The target is an N-acetyltransferase domain-containing protein from Micrococcales.

Target sequence: MIEREDQLIGDVMLRIEDGWAQAEVAEQGRGVQAELGWTLDPAHQGRGYATEALRAVIGACFTQLGLRRVHAGCFAANEPSWRVMERLGMRREEHSRKTGLHRSGEWMDGMNYGLLAEEWRG

Starting nanobody, numbered sequentially along the chain: QVQLQESGGGLVQAGGSLRLSCAASGTLSGFLNMGWYRQAPGKEREFVATIFNSGSTYYADSVKGRFTISRDNAKNTVYLQMNSLKPEDTAVYYCAVQILTRRLNEYWGQGTQVTVSS

This is the structural model for those sequences.
Amino acid sequence: MIEREDQLIGDVMLRIEDGWAQAEVAEQGRGVQAELGWTLDPAHQGRGYATEALRAVIGACFTQLGLRRVHAGCFAANEPSWRVMERLGMRREEHSRKTGLHRSGEWMDGMNYGLLAEEWRG
Amino acid sequence: QVQLQESGGGLVQAGGSLRLSCAASGTLSGFLNMGWYRQAPGKEREFVATIFNSGSTYYADSVKGRFTISRDNAKNTVYLQMNSLKPEDTAVYYCAVQILTRRLNEYWGQGTQVTVSS
């Protein structure tokens, strides 16, 4: 039996994180949110696969794990990726300046999106 | 602890049909998707079809239009209806499930042989 650490069929990664908490309540903030990552698989391009894979993971994060928040980022220039996040109802929370080193050698802007459990509609 | 048991494989003539079943035992809390993969001798395992917890389905191009995946929600069982079978479909077919707990976990069945004769 083979377990694959960080993938749904192909390309979705998930990291469970602590929330940012003041020291006095740090225990309440442990393991309450997740960062998501994915790549767009050429074999699935144009079929909404990434959107549905992320929808499945987000749903499980909220309904099975009881997480309070999920978030994900991509290069600002990667419109297909942040369009997926917007279709899932996620909110753009950050546009960061030149925080990501692209394979071209250029430092490029990033986008980060978030979603709260109470905002999730399915 | 999830165990998967495939059934329904066998020998069939080209153009024929088979229906594979995969029954999951154990806890499926955090279920994300169940699907089918196949491995022919000397080749890498390849994706065939999956069904997500939303009900959405996806297929490899090589089987699209011929294979249909479905799930019986009450029985934790996934089915693969394989029509218009070709010799190229000959392989061991594996059921797999992905489950989110505190990490992404993937469980596999032992496989069922499908042989398509010309």

All structures and binding effects described here are computed predictions, and none has been tested experimentally.

## Round 1: T50I and E106P

Relative to the starting design, our first baseline, T50I with E106P is predicted to bind worse. In CDR2, T50 rests against target Y49, while E106 in CDR3 makes no lasting contact. Both substitutions replace a polar side chain with a nonpolar one. The variant has no reliable pose, so contacts cannot show which is responsible.

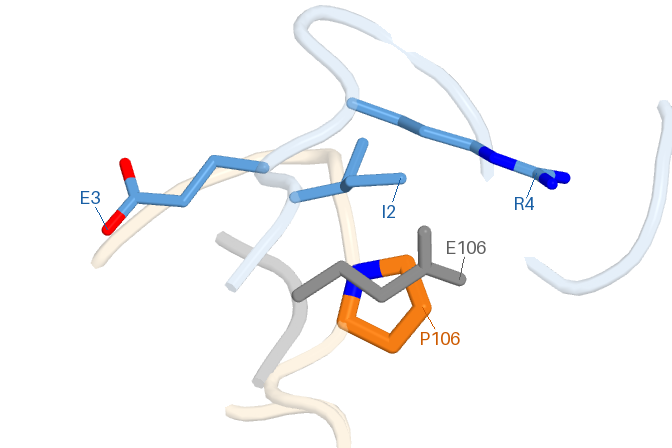
E106P near target I2, E3 and R4, overlaid on the earlier pose, with the old side chain gray, the new one orange and target residues blue. The close-ups each come from a single predicted structure, whose polar contacts are dashed; the text counts only contacts that most of the models share.

## Round 2: T50I

T50I alone is expected to be a looser binder than the baseline. Isoleucine looks like a reasonable partner for the ring of target Y49, which threonine already touches, yet the complex again cannot be placed with confidence. In these surroundings, the substitution is unfavorable even without the proline.

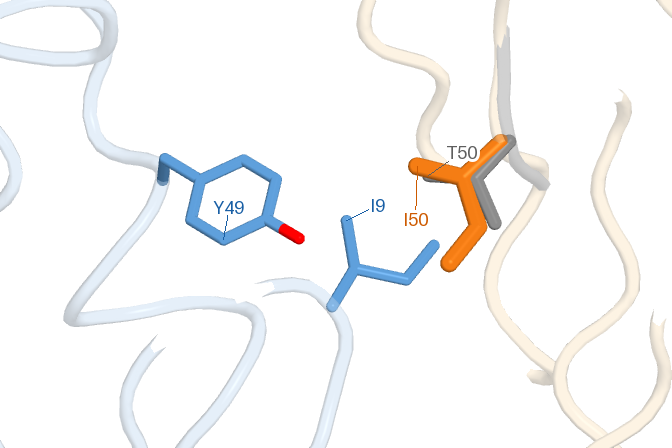
T50I overlaid on the earlier pose, beside target I9 and Y49.

## Round 3: N33G, T50I and E106P

The predicted binding of the N33G, T50I and E106P variant outperforms the baseline. In CDR1, N33 lay against target I9, whereas glycine only grazes L8. I50 now packs against target L8 as well as Y49, and P106 meets target D6 and Q7. Binder Q98 gains hydrogen bonds to target Q7 and the L8 backbone, although binder S56 loses its bond to target E52.

Only N33G separates this variant from round 1. Removing the asparagine may leave room for the target loop around L8 to settle against the binder. All three substitutions enter the baseline.

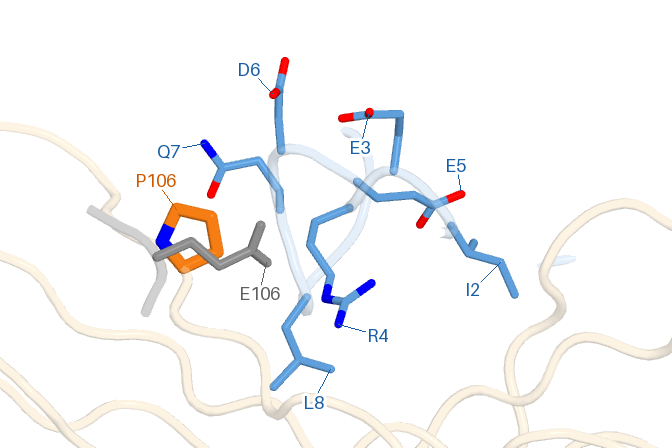
E106P beside target residues I2 through L8.

## Round 4: G33A and N53S

Compared with the new baseline, G33A with N53S is predicted to bind better. Alanine adds a methyl group that brushes target I9 as well as L8, and CDR2 position 53 stays in light contact with target A56. Binder S56 regains its hydrogen bond to target E52, while the backbone of binder L104 loses one to Q7. These small shifts do not clearly explain the gain or assign it to either substitution. Both are carried forward.

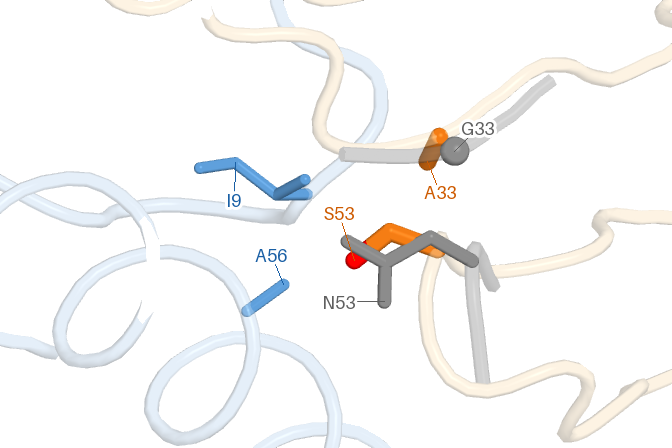
G33A and N53S with target I9 and A56.

## Round 5: A96Y

A96Y is expected to bind more loosely than the baseline. A96, at the base of CDR3, packs against target L8, but the much larger tyrosine hardly touches it. Binder I50 also loses L8, and binder Q98 loses its hydrogen bond to Q7. The ring may disturb the seat that smaller side chains form for this leucine.

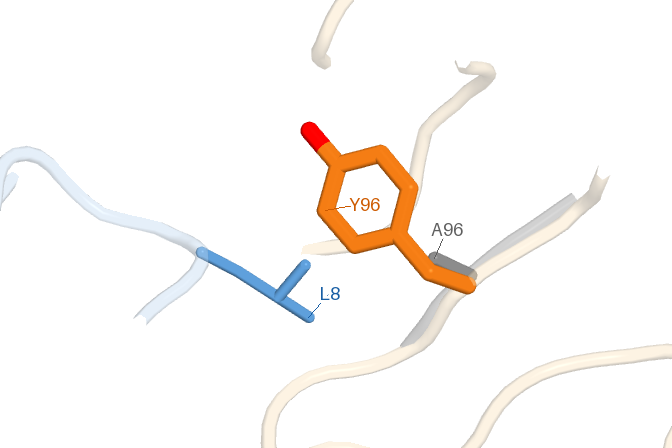
A96Y next to target L8.

## Round 6: Q98L

In predicted binding, Q98L falls far short of the baseline. The glutamine in CDR3 packs against target L8 and I9 while hydrogen bonding to Q7 and the L8 backbone. Leucine keeps the packing but cannot make those bonds. The pose shifts, and framework W108 loses its hold on target D6. The amide appears to keep the binder aligned with this loop.

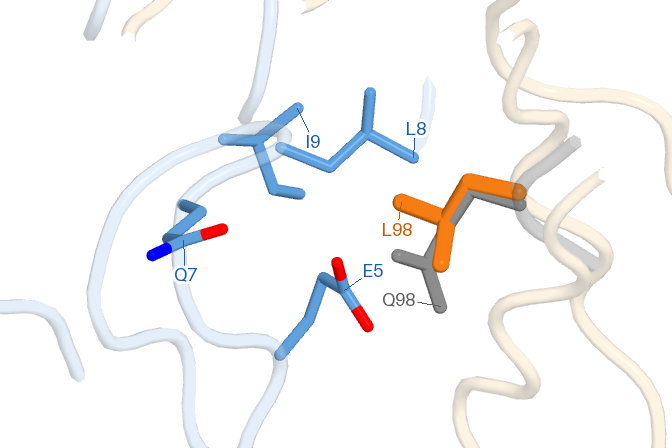
Q98L with target E5, Q7, L8 and I9.

## Round 7: F52I and V97M

Against the baseline, F52I with V97M is predicted to bind much worse. The ring of binder F52 in CDR2 covers target Y49, E52 and A53, which isoleucine only skims. Nearby, binder S54 loses its hydrogen bond to target E52. CDR3 position 97 remains marginal to target L8 with either side chain. Losing the broad aromatic face is the likelier cause, though the substitutions are not tested separately.

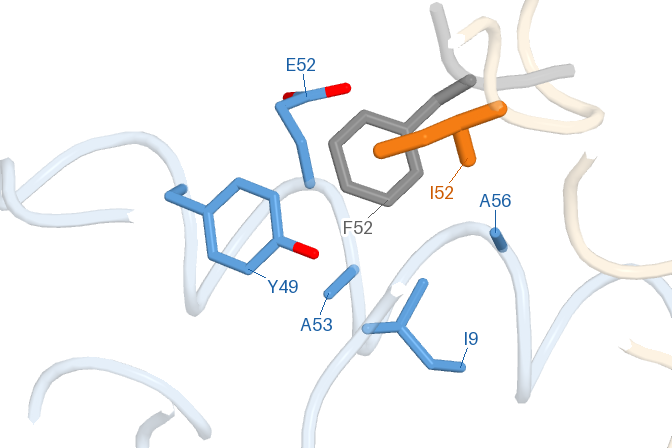
F52I with target I9, Y49, E52, A53 and A56.

## Round 8: G30K

G30K is expected to be on par with the baseline as a binder. Glycine in CDR1 makes only glancing contact with target Q64, and lysine packs against it. Binder L32 also reaches target A60. Added contact from a flexible side chain need not pay off, and the baseline keeps its glycine.

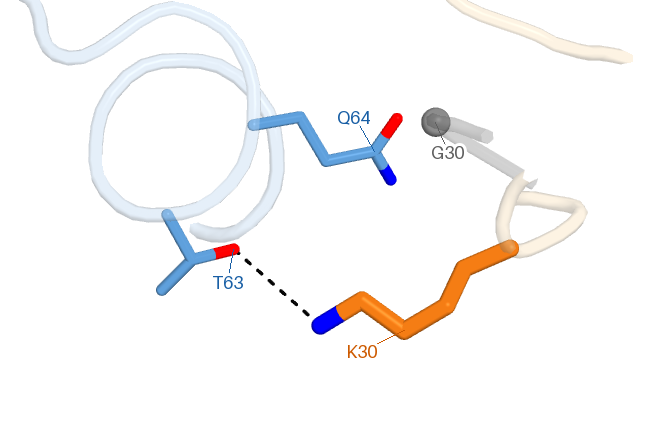
G30K near target T63 and Q64, with the old binder overlaid on the new pose.

## Round 9: S29W, L32A and F52D

The modeled binding of the S29W, L32A and F52D variant lags far behind the baseline, and no dependable pose emerges. In CDR1, S29 only brushed target Q64, but L32 packed against target A56 and V57, which alanine is probably too short to reach. F52D replaces a ring with a negative charge near the target's acidic E52. Either change could be costly, and the tryptophan's share is unknown.

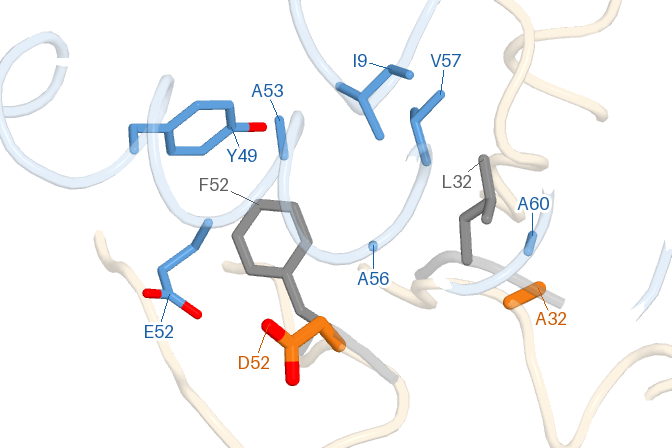
F52D and L32A overlaid on the earlier pose, with target Y49, E52, A53, A56 and V57 among the residues shown.

## Round 10: L32W and P106H

Relative to the baseline, L32W with P106H is predicted to bind much worse. Tryptophan loses the leucine's contacts with target A56 and V57 and finds no stable replacement. Histidine hydrogen bonds to the backbone of target D6 but gives up the proline's packing against Q7. The pose moves, bringing binder F31 onto target I9 and A60. Tryptophan may be too bulky here, although the histidine could also contribute.

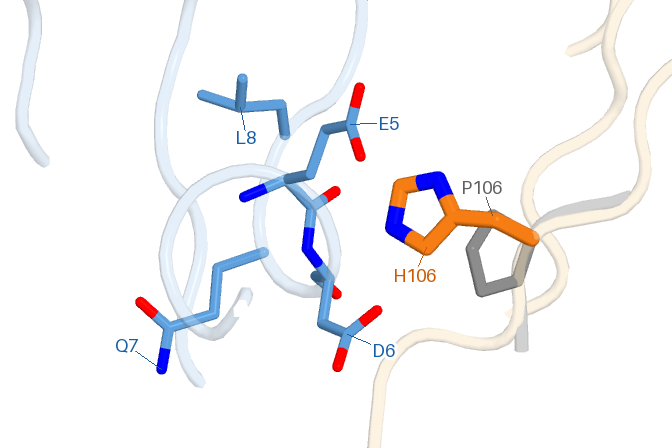
P106H with target E5 through L8, with the old binder overlaid on the new pose.

## Round 11: L32T

L32T is expected to be a far looser binder than the baseline, and its pose is uncertain. Threonine is shorter than leucine and brings a hydroxyl toward the nonpolar target residues A56 and V57. This single substitution shows that position 32 matters on its own. Together with the alanine and tryptophan variants, it suggests a need for a medium-sized hydrophobic side chain.

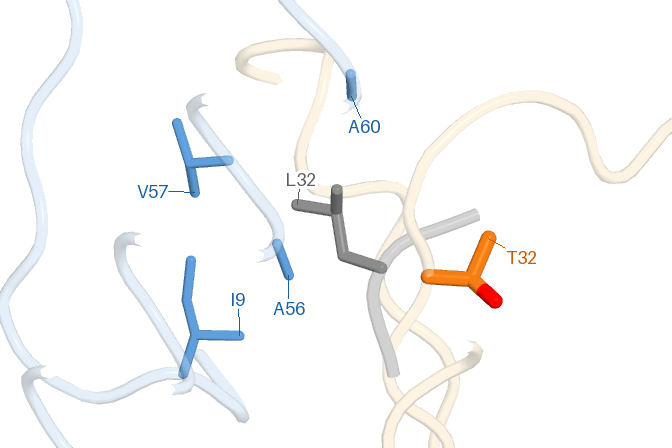
L32T overlaid on the earlier pose, facing target I9, A56, V57 and A60.

## Round 12: A33L, S54N and L104V

The A33L, S54N and L104V variant greatly underperforms the baseline in predicted binding. Leucine adds bulk where A33 grazed target L8 and I9. Asparagine alters the CDR2 side chain that hydrogen bonded to target E52, and valine shortens the CDR3 side chain that lay against target I9 and V12. Crowding at position 33 would fit round 3, but without a trustworthy pose the cause stays open.

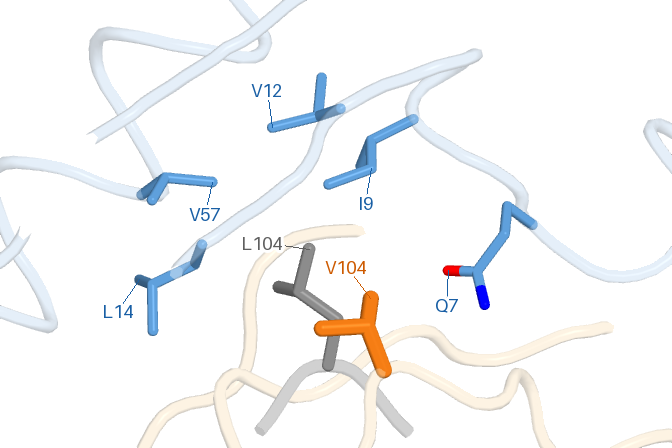
L104V overlaid on the earlier pose, with target Q7, I9, V12, L14 and V57.

## Round 13: Y58E

Compared with the baseline, Y58E is predicted to bind much worse, with no convincing pose. In CDR2, Y58 lies across target G48, Y49 and E52 and hydrogen bonds to the G48 backbone. Glutamate removes the ring and its hydroxyl, and brings a negative charge near target E52. Lost packing and charge repulsion are both plausible explanations.

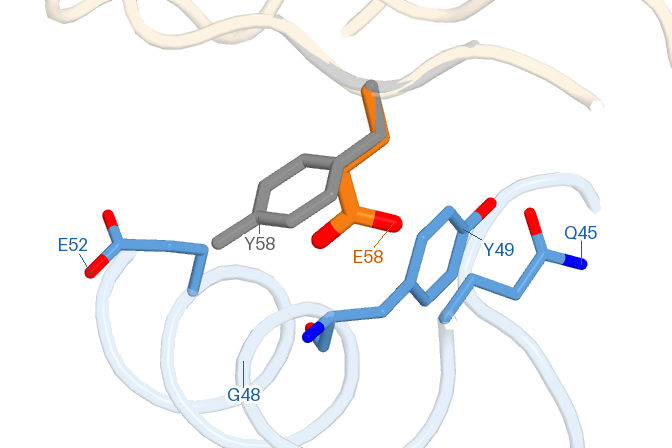
Y58E overlaid on the earlier pose, beside target Q45, G48, Y49 and E52.

## Round 14: S56H and P106R

S56H with P106R is expected to be a looser binder than the baseline. Histidine still touches target E52 but lacks the serine's hydrogen bond. Arginine trades the proline's contacts with target D6 and Q7 for L8, and binder W108 also lets go of D6. Despite its positive charge, the arginine forms no salt bridge with that aspartate. Either substitution could account for the decline.

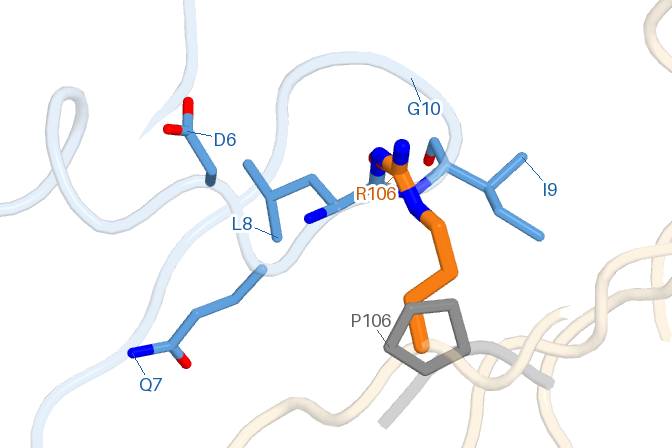
P106R alongside target D6 through G10.

## Round 15: L32I

The modeled binding of L32I surpasses the baseline. Isoleucine keeps the leucine's contacts with target A56 and V57 and adds I9. Binder I50 also reaches I9, and hydrogen bonds form from the binder's G30 backbone to target Q64 and from framework Y37 to the target's L8 backbone. Binder S54 loses its bond to target E52. With size and hydrophobicity unchanged, the different branching seems to fit better between the target's loop and helix. L32I joins the baseline.

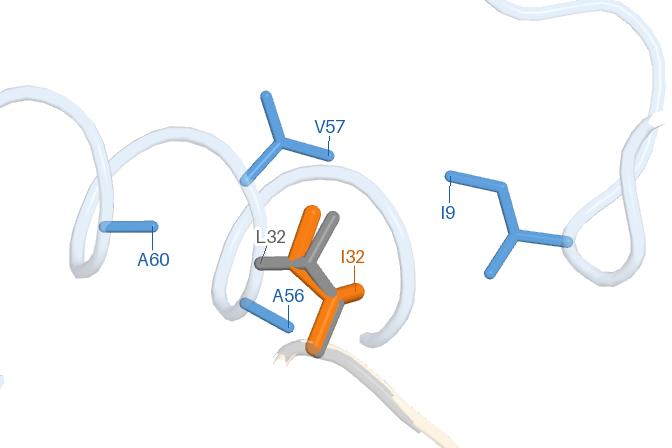
L32I with target I9, A56, V57 and A60.

## Round 16: Q98I and L100W

Relative to this baseline, Q98I with L100W is predicted to bind much worse and has no well-defined pose. Isoleucine cannot reproduce the glutamine's hydrogen bonds to target Q7 and the backbone of L8 and I9. In CDR3, L100 nestles among target L14, A60, C61 and L65, where tryptophan may not fit. Since losing the amide was already costly in round 6, this result says little about tryptophan alone.

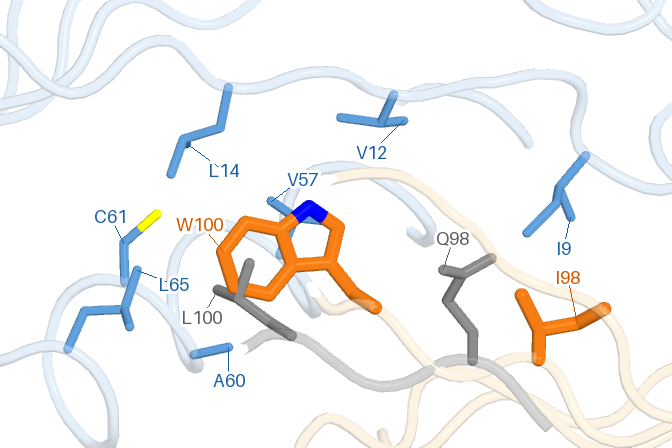
L100W and Q98I with target I9, V12, L14, V57, A60, C61 and L65.

## Round 17: Q98N and R103K

Q98N with R103K is expected to bind about as tightly as the baseline. Although shorter, asparagine preserves the hydrogen bonds to target Q7 and the backbone of L8 and I9, along with the packing. Neither arginine nor lysine at CDR3 position 103 engages the target steadily. The amide thus seems more important than the length at position 98. The baseline is unchanged.

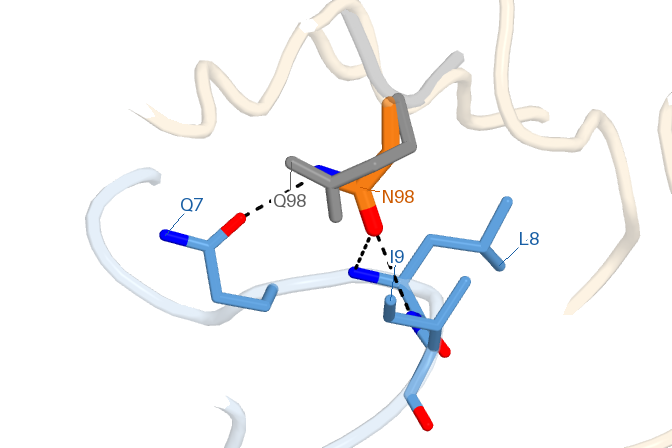
Q98N with target Q7, L8 and I9.

## Round 18: G30F and F52I

The G30F and F52I variant trails the baseline in predicted binding. Phenylalanine at position 30 packs against target Q64, but the backbone hydrogen bond is gone. Of target I9, Y49, E52 and A53, all covered by binder F52, isoleucine retains only A53. Binder Y58 also loses its bond to target G48. This echoes round 7, though G30F may share the cost.

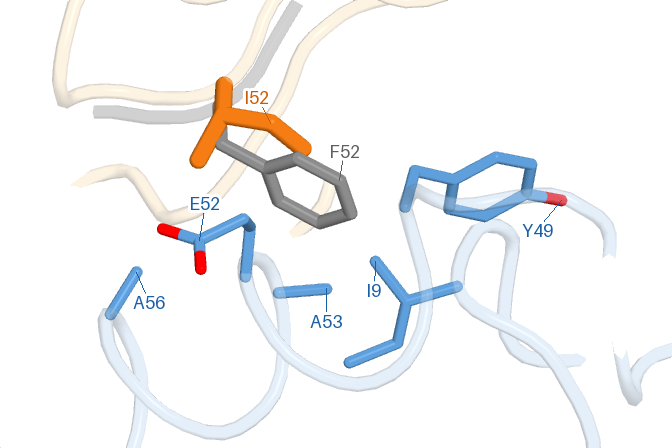
F52I facing target I9, Y49, E52, A53 and A56.

## Round 19: I50F and L104F

Against the baseline, I50F with L104F is predicted to bind much worse. F50 keeps target L8 and I9 but loses Y49. F104 holds target V12 and exchanges M13 and L14 for I9 and V57, losing the backbone hydrogen bond to Q7. Binder Q98 also loses its bonds to target Q7 and L8. One or both rings may crowd this loop out of alignment, so neither is kept.

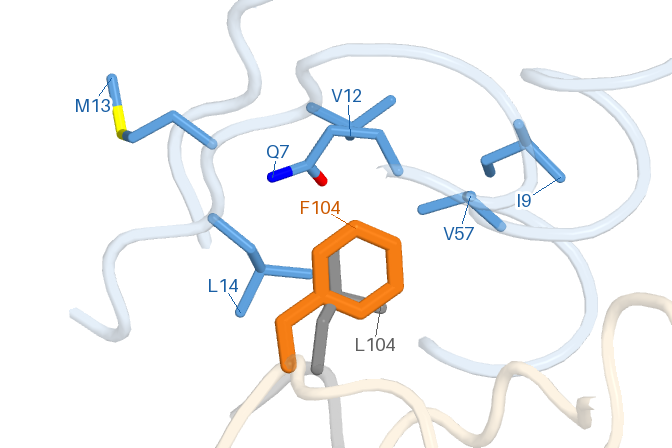
L104F with target Q7, I9, V12, M13, L14 and V57.

## What the target wants

The best design comes from round 15 and carries L32I, N33A, T50I, N53S and E106P. It is predicted to bind far better than the starting nanobody, with moderate confidence in the modeled interface.

Final sequence: QVQLQESGGGLVQAGGSLRLSCAASGTLSGFIAMGWYRQAPGKEREFVAIIFSSGSTYYADSVKGRFTISRDNAKNTVYLQMNSLKPEDTAVYYCAVQILTRRLNPYWGQGTQVTVSS

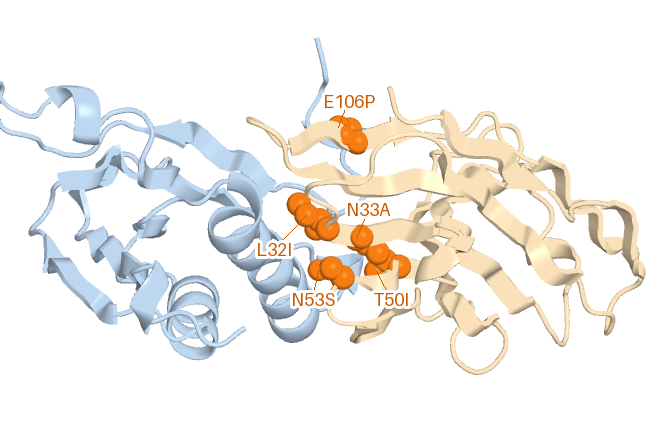
The final complex, with the target pale blue, the binder pale orange and side chains that differ from the start as orange spheres.

The predictions favor a close fit around the target's D6 to I9 segment. Binder position 98 needs an amide, glutamine or asparagine, to hydrogen bond there, supported by Y37 and W108. Positions 33 and 96 do best small. I50 and P106 add packing, but are favored only in combination with a small residue at 33.

Along the target helix, the models prefer a medium-sized aliphatic residue at binder position 32, ideally isoleucine. They also favor aromatic F52 and Y58 over target Y49 and its neighbors, with S56 hydrogen bonding to target E52. Binder L100 and L104 cover the hydrophobic surface around target L14, though neither is varied alone.

The predictions argue against acidic side chains near target E52, a purely nonpolar residue at binder position 98, a short or polar one at 32, and large new rings around target L8 and I9.